A helical minibinder against a LysR-type protein

The surface covered by the binder lay mainly along a long helix near the N-terminus of the target, an HTH LysR-type domain-containing protein from Lactobacillaceae. Together with neighbouring helices, it presented a strip of aromatic and aliphatic side chains with polar groups at either end. All structures and effects on binding described here are computed guesses, presumably reasonable, and none was measured.

Target sequence: MDITQLQTFIRVSEYGSFTKAGEQSFISGTAVMKQINRLENELNLQLFVRTATGTKLTIEGQTFLPYAKQILNMLDTAIEETRKSSIIGQNIITVGTSILHPADPFMDIWKKITAQMSDFQIRIVQLQEDLQSQNREYATLGRSCDLIVGTFDNATLKQSFKALQLGQYDFGIAVRSDNPLAKLSEISFNDLKGQSLLSVPMGISNTNDQLRRIIAKDHPQIKVVETSGRYDMNTFNQAVEENIPLITVTPWKRIHPNLVSIPLKTDVHVPYGILTTKLPGSTVDKFMLQLNKILNK

Starting binder: NAIEEIPDEPMRLLEKFSEALREKLEEIKRRRRHDDDDDDDDDAAREMKNFARRELSKLFRAFRRAMRRLRRRRR

Structure prediction before any mutation:
Amino acid sequence: MDITQLQTFIRVSEYGSFTKAGEQSFISGTAVMKQINRLENELNLQLFVRTATGTKLTIEGQTFLPYAKQILNMLDTAIEETRKSSIIGQNIITVGTSILHPADPFMDIWKKITAQMSDFQIRIVQLQEDLQSQNREYATLGRSCDLIVGTFDNATLKQSFKALQLGQYDFGIAVRSDNPLAKLSEISFNDLKGQSLLSVPMGISNTNDQLRRIIAKDHPQIKVVETSGRYDMNTFNQAVEENIPLITVTPWKRIHPNLVSIPLKTDVHVPYGILTTKLPGSTVDKFMLQLNKILNK
Amino acid sequence: NAIEEIPDEPMRLLEKFSEALREKLEEIKRRRRHDDDDDDDDDAAREMKNFARRELSKLFRAFRRAMRRLRRRRR
Repeated sequence: MDITQLQTFIRVSEYGSFTKAGEQSFISGTAVMKQINRLENELNLQLFVRTATGTKLTIEGQTFLPYAKQILNMLDTAIEETRKSSIIGQNIITVGTSILHPADPFMDIWKKITAQMSDFQIRIVQLQEDLQSQNREYATLGRSCDLIVGTFDNATLKQSFKALQLGQYDFGIAVRSDNPLAKLSEISFNDLKGQSLLSVPMGISNTNDQLRRIIAKDHPQIKVVETSGRYDMNTFNQAVEENIPLITVTPWKRIHPNLVSIPLKTDVHVPYGILTTKLPGSTVDKFMLQLNKILNK
Repeated sequence: NAIEEIPDEPMRLLEKFSEALREKLEEIKRRRRHDDDDDDDDDAAREMKNFARRELSKLFRAFRRAMRRLRRRRR
């Protein structure tokens, strides 16, 4: 059994081809197939099926894929933390930052408590922004950063990640800068009467679902238009191009040069906090435990 | 669907694997505090890799058993 087998499994699942996976890792398609056969024999499972259109995951392969990813993250973290154990006295925690996962709300808290956690240093790292996507930024946890700051009000996210709540975000409405709504200091649902409102689908955010139920019950003149999924740059482009108000959260600043964000008047708030992988390694675990002790005492 | 879920039984297997890695890391850290030799970084990483390989074999055997139960429920 070998770590390489897991890496190759993930590559084949991504590229749909033994040959393409081999090209990405500089080995032959035959070598890829041999590694996959060994993994399948080890698990006593068939992970792929060959079809006329290429190589696809079986149901068992789809079930195993998230485990393979988490196992690799745990291995990479353990090896990297072992290497860092020779670095003199440093407990460096990397915090990923992006427009959709801004570090500022955490860094504002960190400033107030740094003296109580003097064994730790925070290093902010810029998340890769080529596709600005919530889903892709979650995938950076345990790879390019130790933690991100984000919302976590969905049961699936809580099952996928460890979270420590820091507080709550307010909702906002992003509108084009030339939209008459942009002149308001606060937007109510009554201000949106007769308009479309761009929102994530039901089931992605519990607090967004609560807003949508309030709209359906108390403000039926608002036509909710769904995004394709969690927020990404295509979402922001749609809001601009169609001139449709977009539900946001207040810490998201400058999500698009042609959008401005105005606070939404509502009693609904979305919990936010620090997200890590489920098993982030001993340094991050110690950090999260000590931080939790400080913030919840 | 884009959201991946991990069933409870295999998640407990991952937790056990992570705990074993964490315990090994603390063992390595205790030994290195007594021996402040920078040349040991590659040896320590290799030691962790070898330990992790052994633990991964245990995890795969346990995962195989868990997947047999899942397959029977889908019959």

The binder laid two helices along this strip, which ran from target Leu43 and Phe64, past Tyr67, Ile71 and Met74, to Ser86. Each variant was made from the template, meaning the best design up to that point.

1. In terms of predicted binding, F63V with R71N was a step backward from the template. Binder Phe63 had rested against target Phe64 and Tyr67, whereas valine reached only Phe64. Binder Asn71 hydrogen-bonded to target Glu60, but lacked arginine's salt bridge to it and its bond to the Asn44 backbone. Either loss could have mattered.

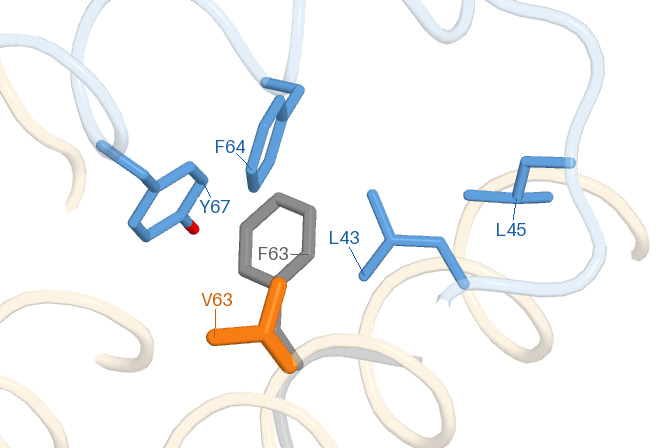
F63V beside target Leu43, Leu45, Phe64 and Tyr67, with the old side chain gray, the new one orange and target residues blue. Throughout, dashed lines are the polar contacts of just the one model drawn; the text goes by what most predictions agree on, which may be fewer bonds.

2. For the modelled complex, P7H with S18Q was affinity-enhancing. Binder Pro7 had grazed target Tyr67, and histidine found no steady partner. Binder Gln18 kept serine's contact with target Met74 but lost Leu279. These contacts did not explain the gain. The variant became the template.

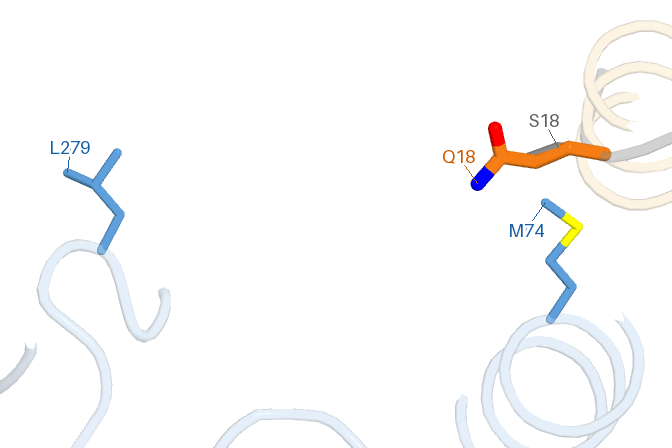
S18Q beside target Met74 and Leu279.

3. Following Q18I and L25F, predicted binding was greatly reduced. Binder Gln18 had lain against target Met74, and Leu25 against target Glu81 and Thr82. The variant could not be placed reliably, so its contacts were unknown. A β-branched residue may have weakened the helix, or the ring may have been too bulky.

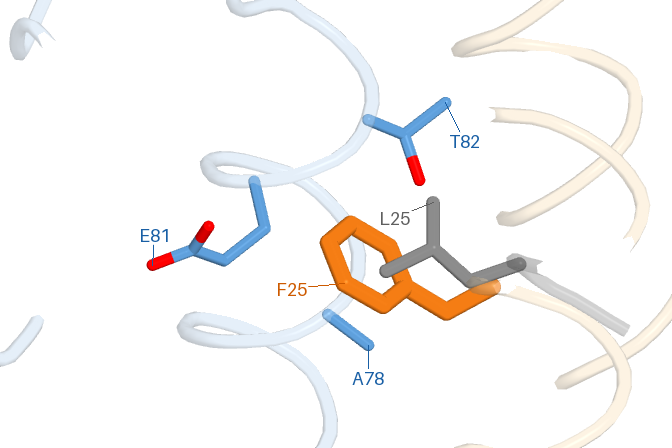
L25F beside target Ala78, Glu81 and Thr82.

4. In computed binding, D38K with R68Q was neither a gain nor a loss. Binder position 38, in a loop, had no lasting target contact with either charge, and Gln68 merely brushed target Asn44 where arginine had been free. Both positions appeared peripheral, and the template was retained.

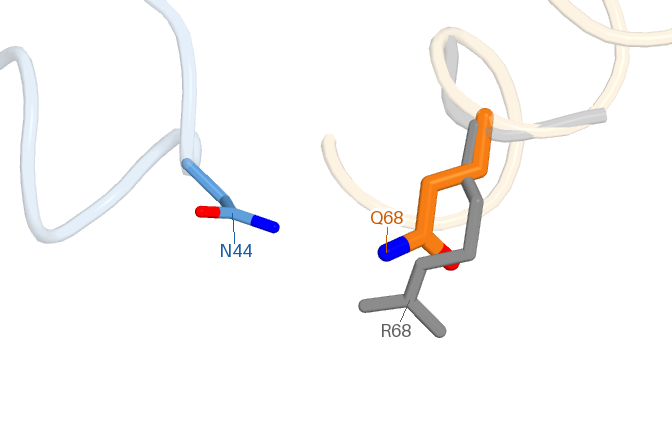
R68Q near target Asn44, with the old binder laid onto the new pose.

5. The variant combining Q18T, R32T and F60L was predicted to be strongly affinity-reducing, and no trustworthy arrangement of its complex emerged. In the template, Gln18 had met target Met74, Arg32 had hydrogen-bonded to target Ser85, and Phe60 had nestled among target Met1, Leu6, Leu39 and Leu43. The cause could not be isolated, although variant 3 had also placed a β-branched residue at binder position 18.

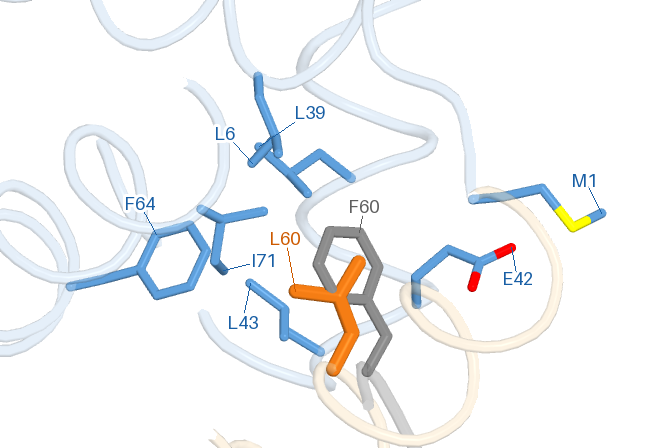
F60L laid onto the earlier pose, among target Met1, Leu6, Leu39, Leu43 and Phe64.

6. After P10V and F60M, modelled binding was reduced. Binder Val10 touched target Tyr67 as proline had. Binder Met60 kept target Met1 and Leu43 and added Phe64, but gave up Leu6 and Leu39, while binder Met67 slipped off target Thr63. In this background, packing at that end of the strip may have become too sparse.

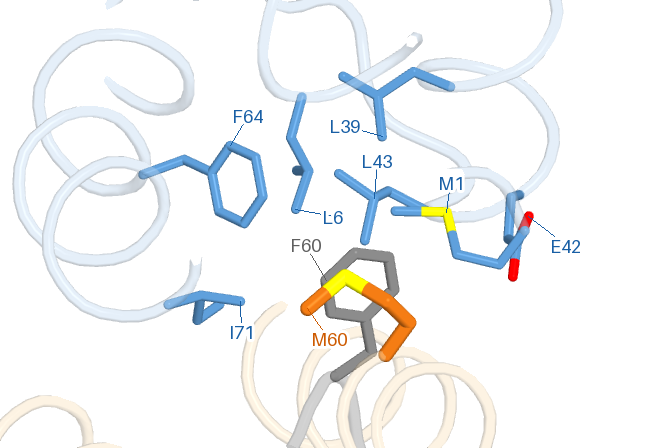
F60M among target Met1, Leu6, Leu39, Leu43 and Phe64.

7. As to expected binding, L21F, F60V and M67F together came out level with the template. Binder Phe21 exchanged target Met74 for Leu75, and Val60 lost target Leu6 and Leu39 while meeting Glu42. Binder Phe67 added target Phe64 to methionine's partners, Leu45 and Thr63. The new rings may have offset the one removed. None of the changes was kept.

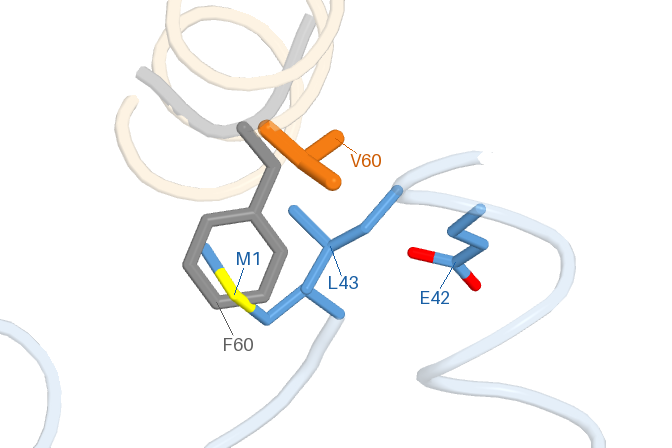
F60V beside target Met1, Glu42 and Leu43, with the old binder laid onto the new pose.

8. The variant with F17L, L25N and A45K was computed to be affinity-neutral. Binder Leu17 kept target Met74 but lacked the ring's reach to Ile71 and Leu75. Binder Asn25 traded packing against target Thr82 for a hydrogen bond to the Ala78 backbone, and binder Lys45 reached target Ile79. Gains and losses may have cancelled, and the template stood.

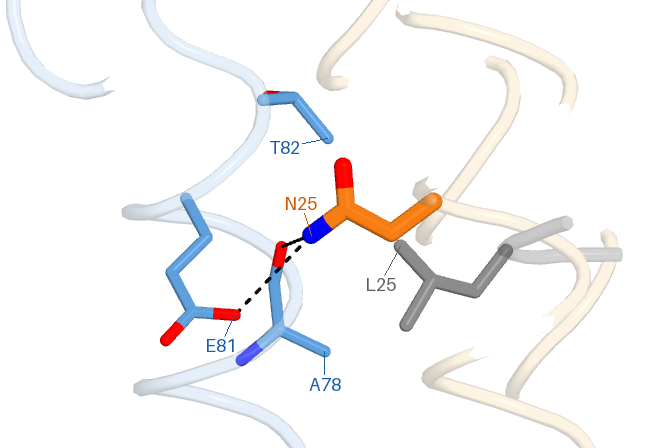
L25N beside target Ala78, Glu81 and Thr82.

9. Following A44Q and F60E, predicted binding fell sharply. Binder position 44 only skimmed the target before and after. Binder Glu60 hydrogen-bonded to the backbone of target Met1, but abandoned Leu6, Leu39 and Leu43 and approached Glu42. A carboxylate is costly to desolvate in a hydrophobic hollow, especially beside another negative charge, which made F60E the likelier cause.

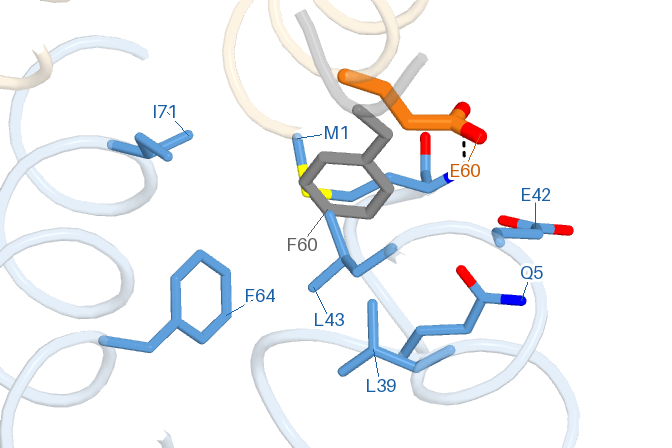
F60E among target Met1, Leu39, Glu42, Leu43 and Phe64.

10. In terms of modelled binding, D41V, K49E and R68A brought neither gain nor loss. Binder Val41 spread across target Arg83, Ser86 and Ile87, where aspartate had met only Ser86. Binder Glu49 stayed on target Ile79 and removed a positive charge near Arg83, while binder position 68 remained free. Despite this attractive chemistry, the template was unchanged.

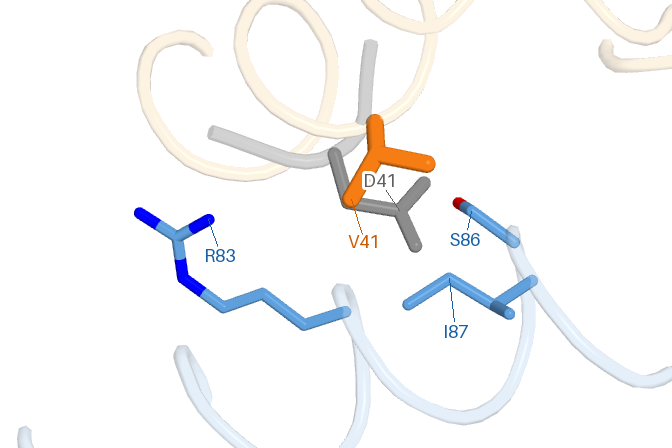
D41V beside target Arg83, Ser86 and Ile87.

11. For the predicted complex, F60M with M67F was affinity-enhancing. Binder Met60 left phenylalanine's leucine partners and lay against target Met1, Glu42 and Phe64. Binder Phe67 kept target Leu45 and exchanged Thr63 for the rings of Phe64 and Tyr67, while binder Phe63 gained target Ile71. Since F60M had been part of a setback in variant 6, flexible methionine may have suited the site only alongside this enlarged aromatic cluster. Both changes entered the template.

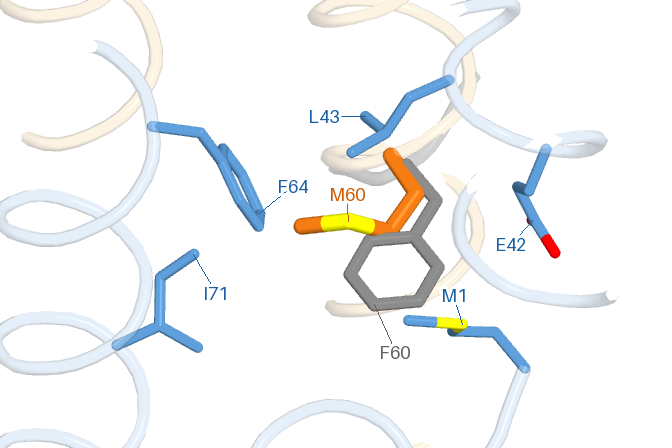
F60M among target Met1, Glu42, Leu43, Phe64 and Ile71, with the old binder laid onto the new pose.

12. After I3D and A62K, computed binding was essentially unaltered. Neither binder position held a steady target contact before or after, so the new charges presumably faced solvent. They were not carried forward.

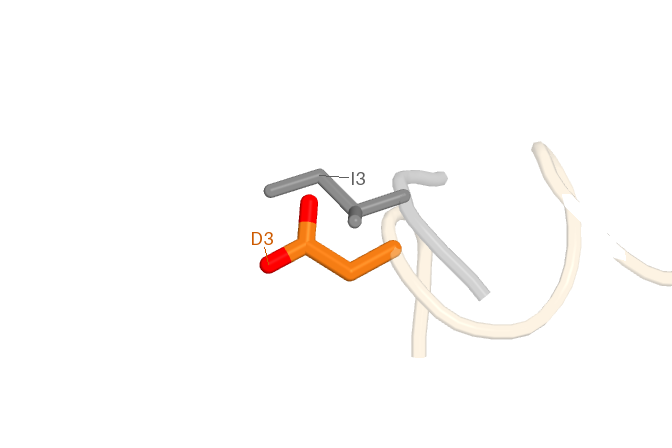
I3D, with no target residue close enough to be drawn.

13. In expected binding, E15F with Q18F was a step back from the template. Binder Glu15 had grazed target Leu279, and its replacement found no stable partner. Binder Phe18 met target Gln70 and Met74 but forfeited glutamine's hydrogen bond to the Leu279 backbone. Binder Leu14 and Phe17 also lost target Met74, suggesting that the new ring displaced its neighbours.

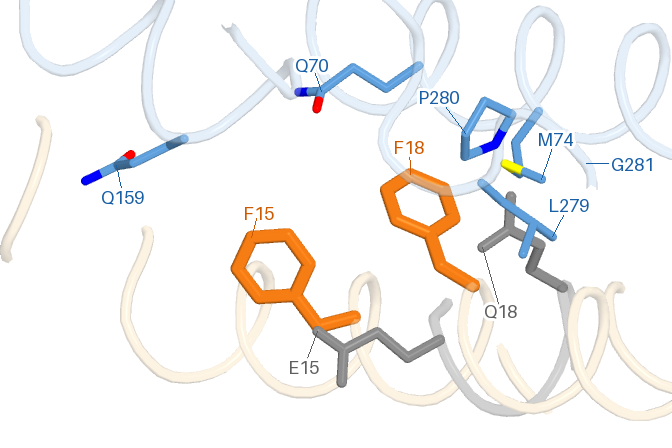
Q18F and E15F near target Gln70, Met74, Gln159 and Leu279.

14. The variant carrying P10V, D41V and A45V was predicted to enhance affinity. Binder Val10 preserved the contact with target Tyr67. Binder Val41 covered target Arg83, Ser86 and Ile87, where aspartate had no steady hold, and binder Val45 settled against target Arg83, which alanine had only brushed. The valines at 41 and 45 plausibly formed a shared nonpolar patch, though no single change was isolated. All three joined the template.

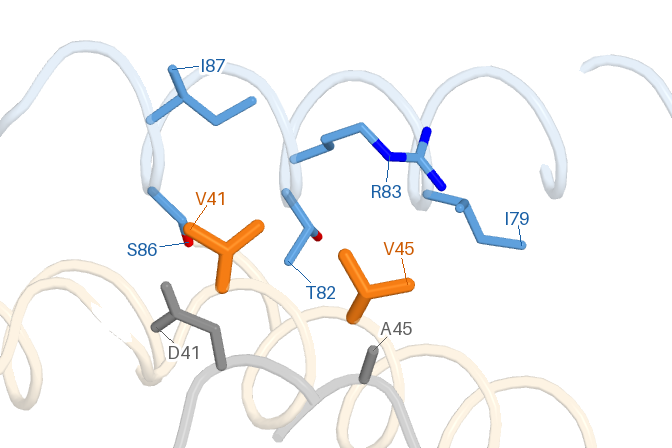
D41V and A45V beside target Ile79, Thr82, Arg83, Ser86 and Ile87.

15. Following K29R and A52G, modelled binding was about the same. Binder Arg29 kept lysine's contact with target Ser85 and added a salt bridge to Glu81, while binder position 52 still scarcely reached target Leu75. Exposed ion pairs compete with water and often contribute little, as may have happened here. Neither change was kept.

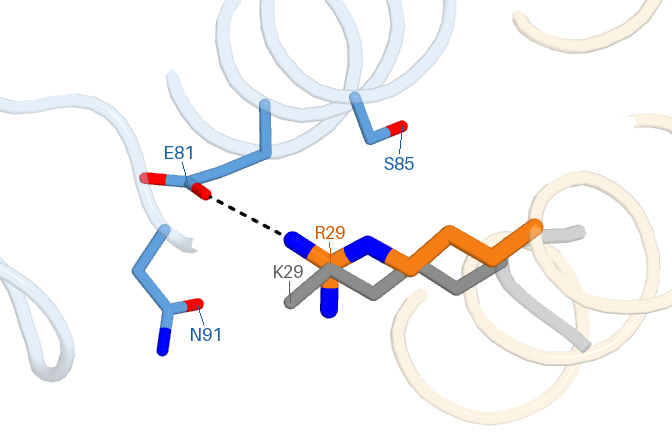
K29R beside target Glu81, Ser85 and Asn91.

16. In terms of predicted binding, L25Y with K49Y lost ground to the template. Binder Tyr25 left target Thr82 for Ala78 and Ser282, hydrogen-bonding to the latter's backbone, and binder Tyr49 met target Ile3 instead of Ile79. Binder Glu26 also came near the like-charged target Glu81. The bulky rings may have shifted the helices at a cost the new contacts did not repay.

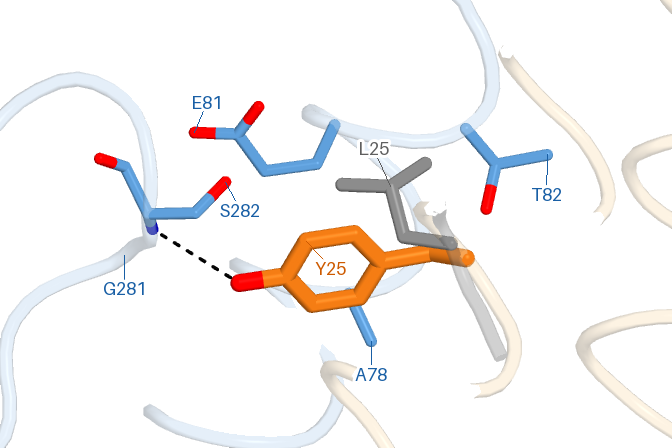
L25Y among target Ala78, Glu81, Thr82 and Ser282, with the old binder laid onto the new pose.

17. For the computed complex, K29R, A52G and R65K together were affinity-neutral. This time binder Arg29 lost target Ser85 and only skimmed Glu81 and nearby residues, suggesting that the salt bridge of variant 15 was fragile. Binder Gly52 remained marginal to target Leu75, and binder position 65 stayed unengaged. The template was retained.

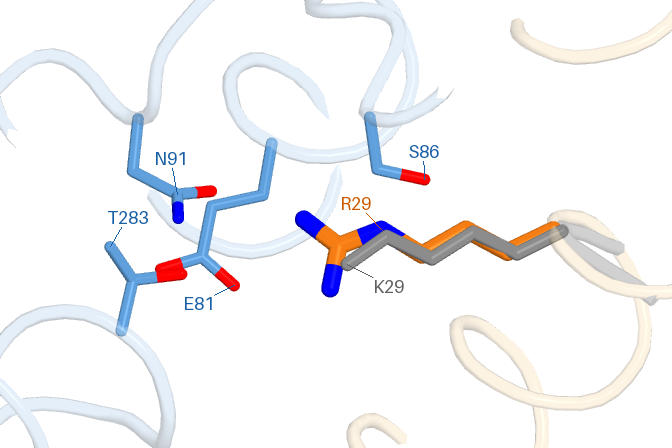
K29R near target Glu81, Ser86, Asn91 and Thr283, with the old binder laid onto the new pose.

The best design overall was variant 14, which carried P7H, P10V, S18Q, D41V, A45V, F60M and M67F. Its interface was modelled with confidence, and its predicted binding was far better than that of the starting binder.

Final binder: NAIEEIHDEVMRLLEKFQEALREKLEEIKRRRRHDDDDDDVDDAVREMKNFARRELSKLMRAFRRAFRRLRRRRR

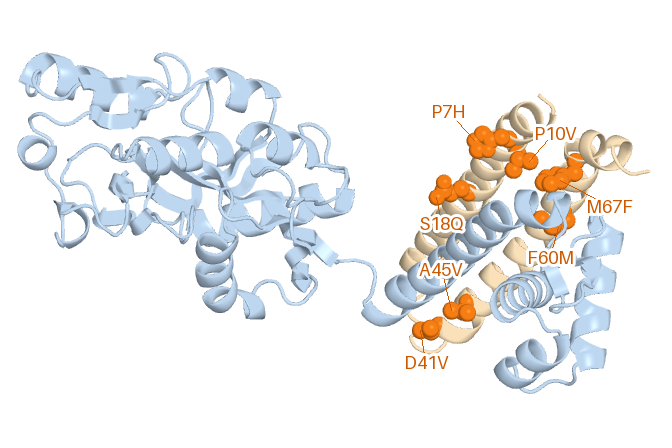
The final complex, with the target pale blue, the binder pale orange and side chains that differ from the start as orange spheres.

The predictions favored a continuous hydrophobic face fitted to the target's strip. At one end, they preferred rings at binder positions 63 and 67 against target Phe64 and Tyr67, with a nonpolar residue at binder position 60, where methionine did well when accompanied by Phe67. In the middle, binder Leu14, Phe17, Leu21, Met48 and Leu59 covered target Ile71 through Thr82. At the other end, valines at binder positions 41 and 45 suited the surface around target Arg83 and Ile87. Along the rim, the favored binder kept Gln18 against target Met74, with His7, Arg32, Arg64 and Arg71 of the binder supplying hydrogen bonds.

The predictions disfavored variants with a negative charge at binder position 60, a small residue at 63, an aromatic ring at 25, or a β-branched or aromatic residue at 18, although each was tried only alongside other changes. Altering charges at the periphery made little difference to expected binding.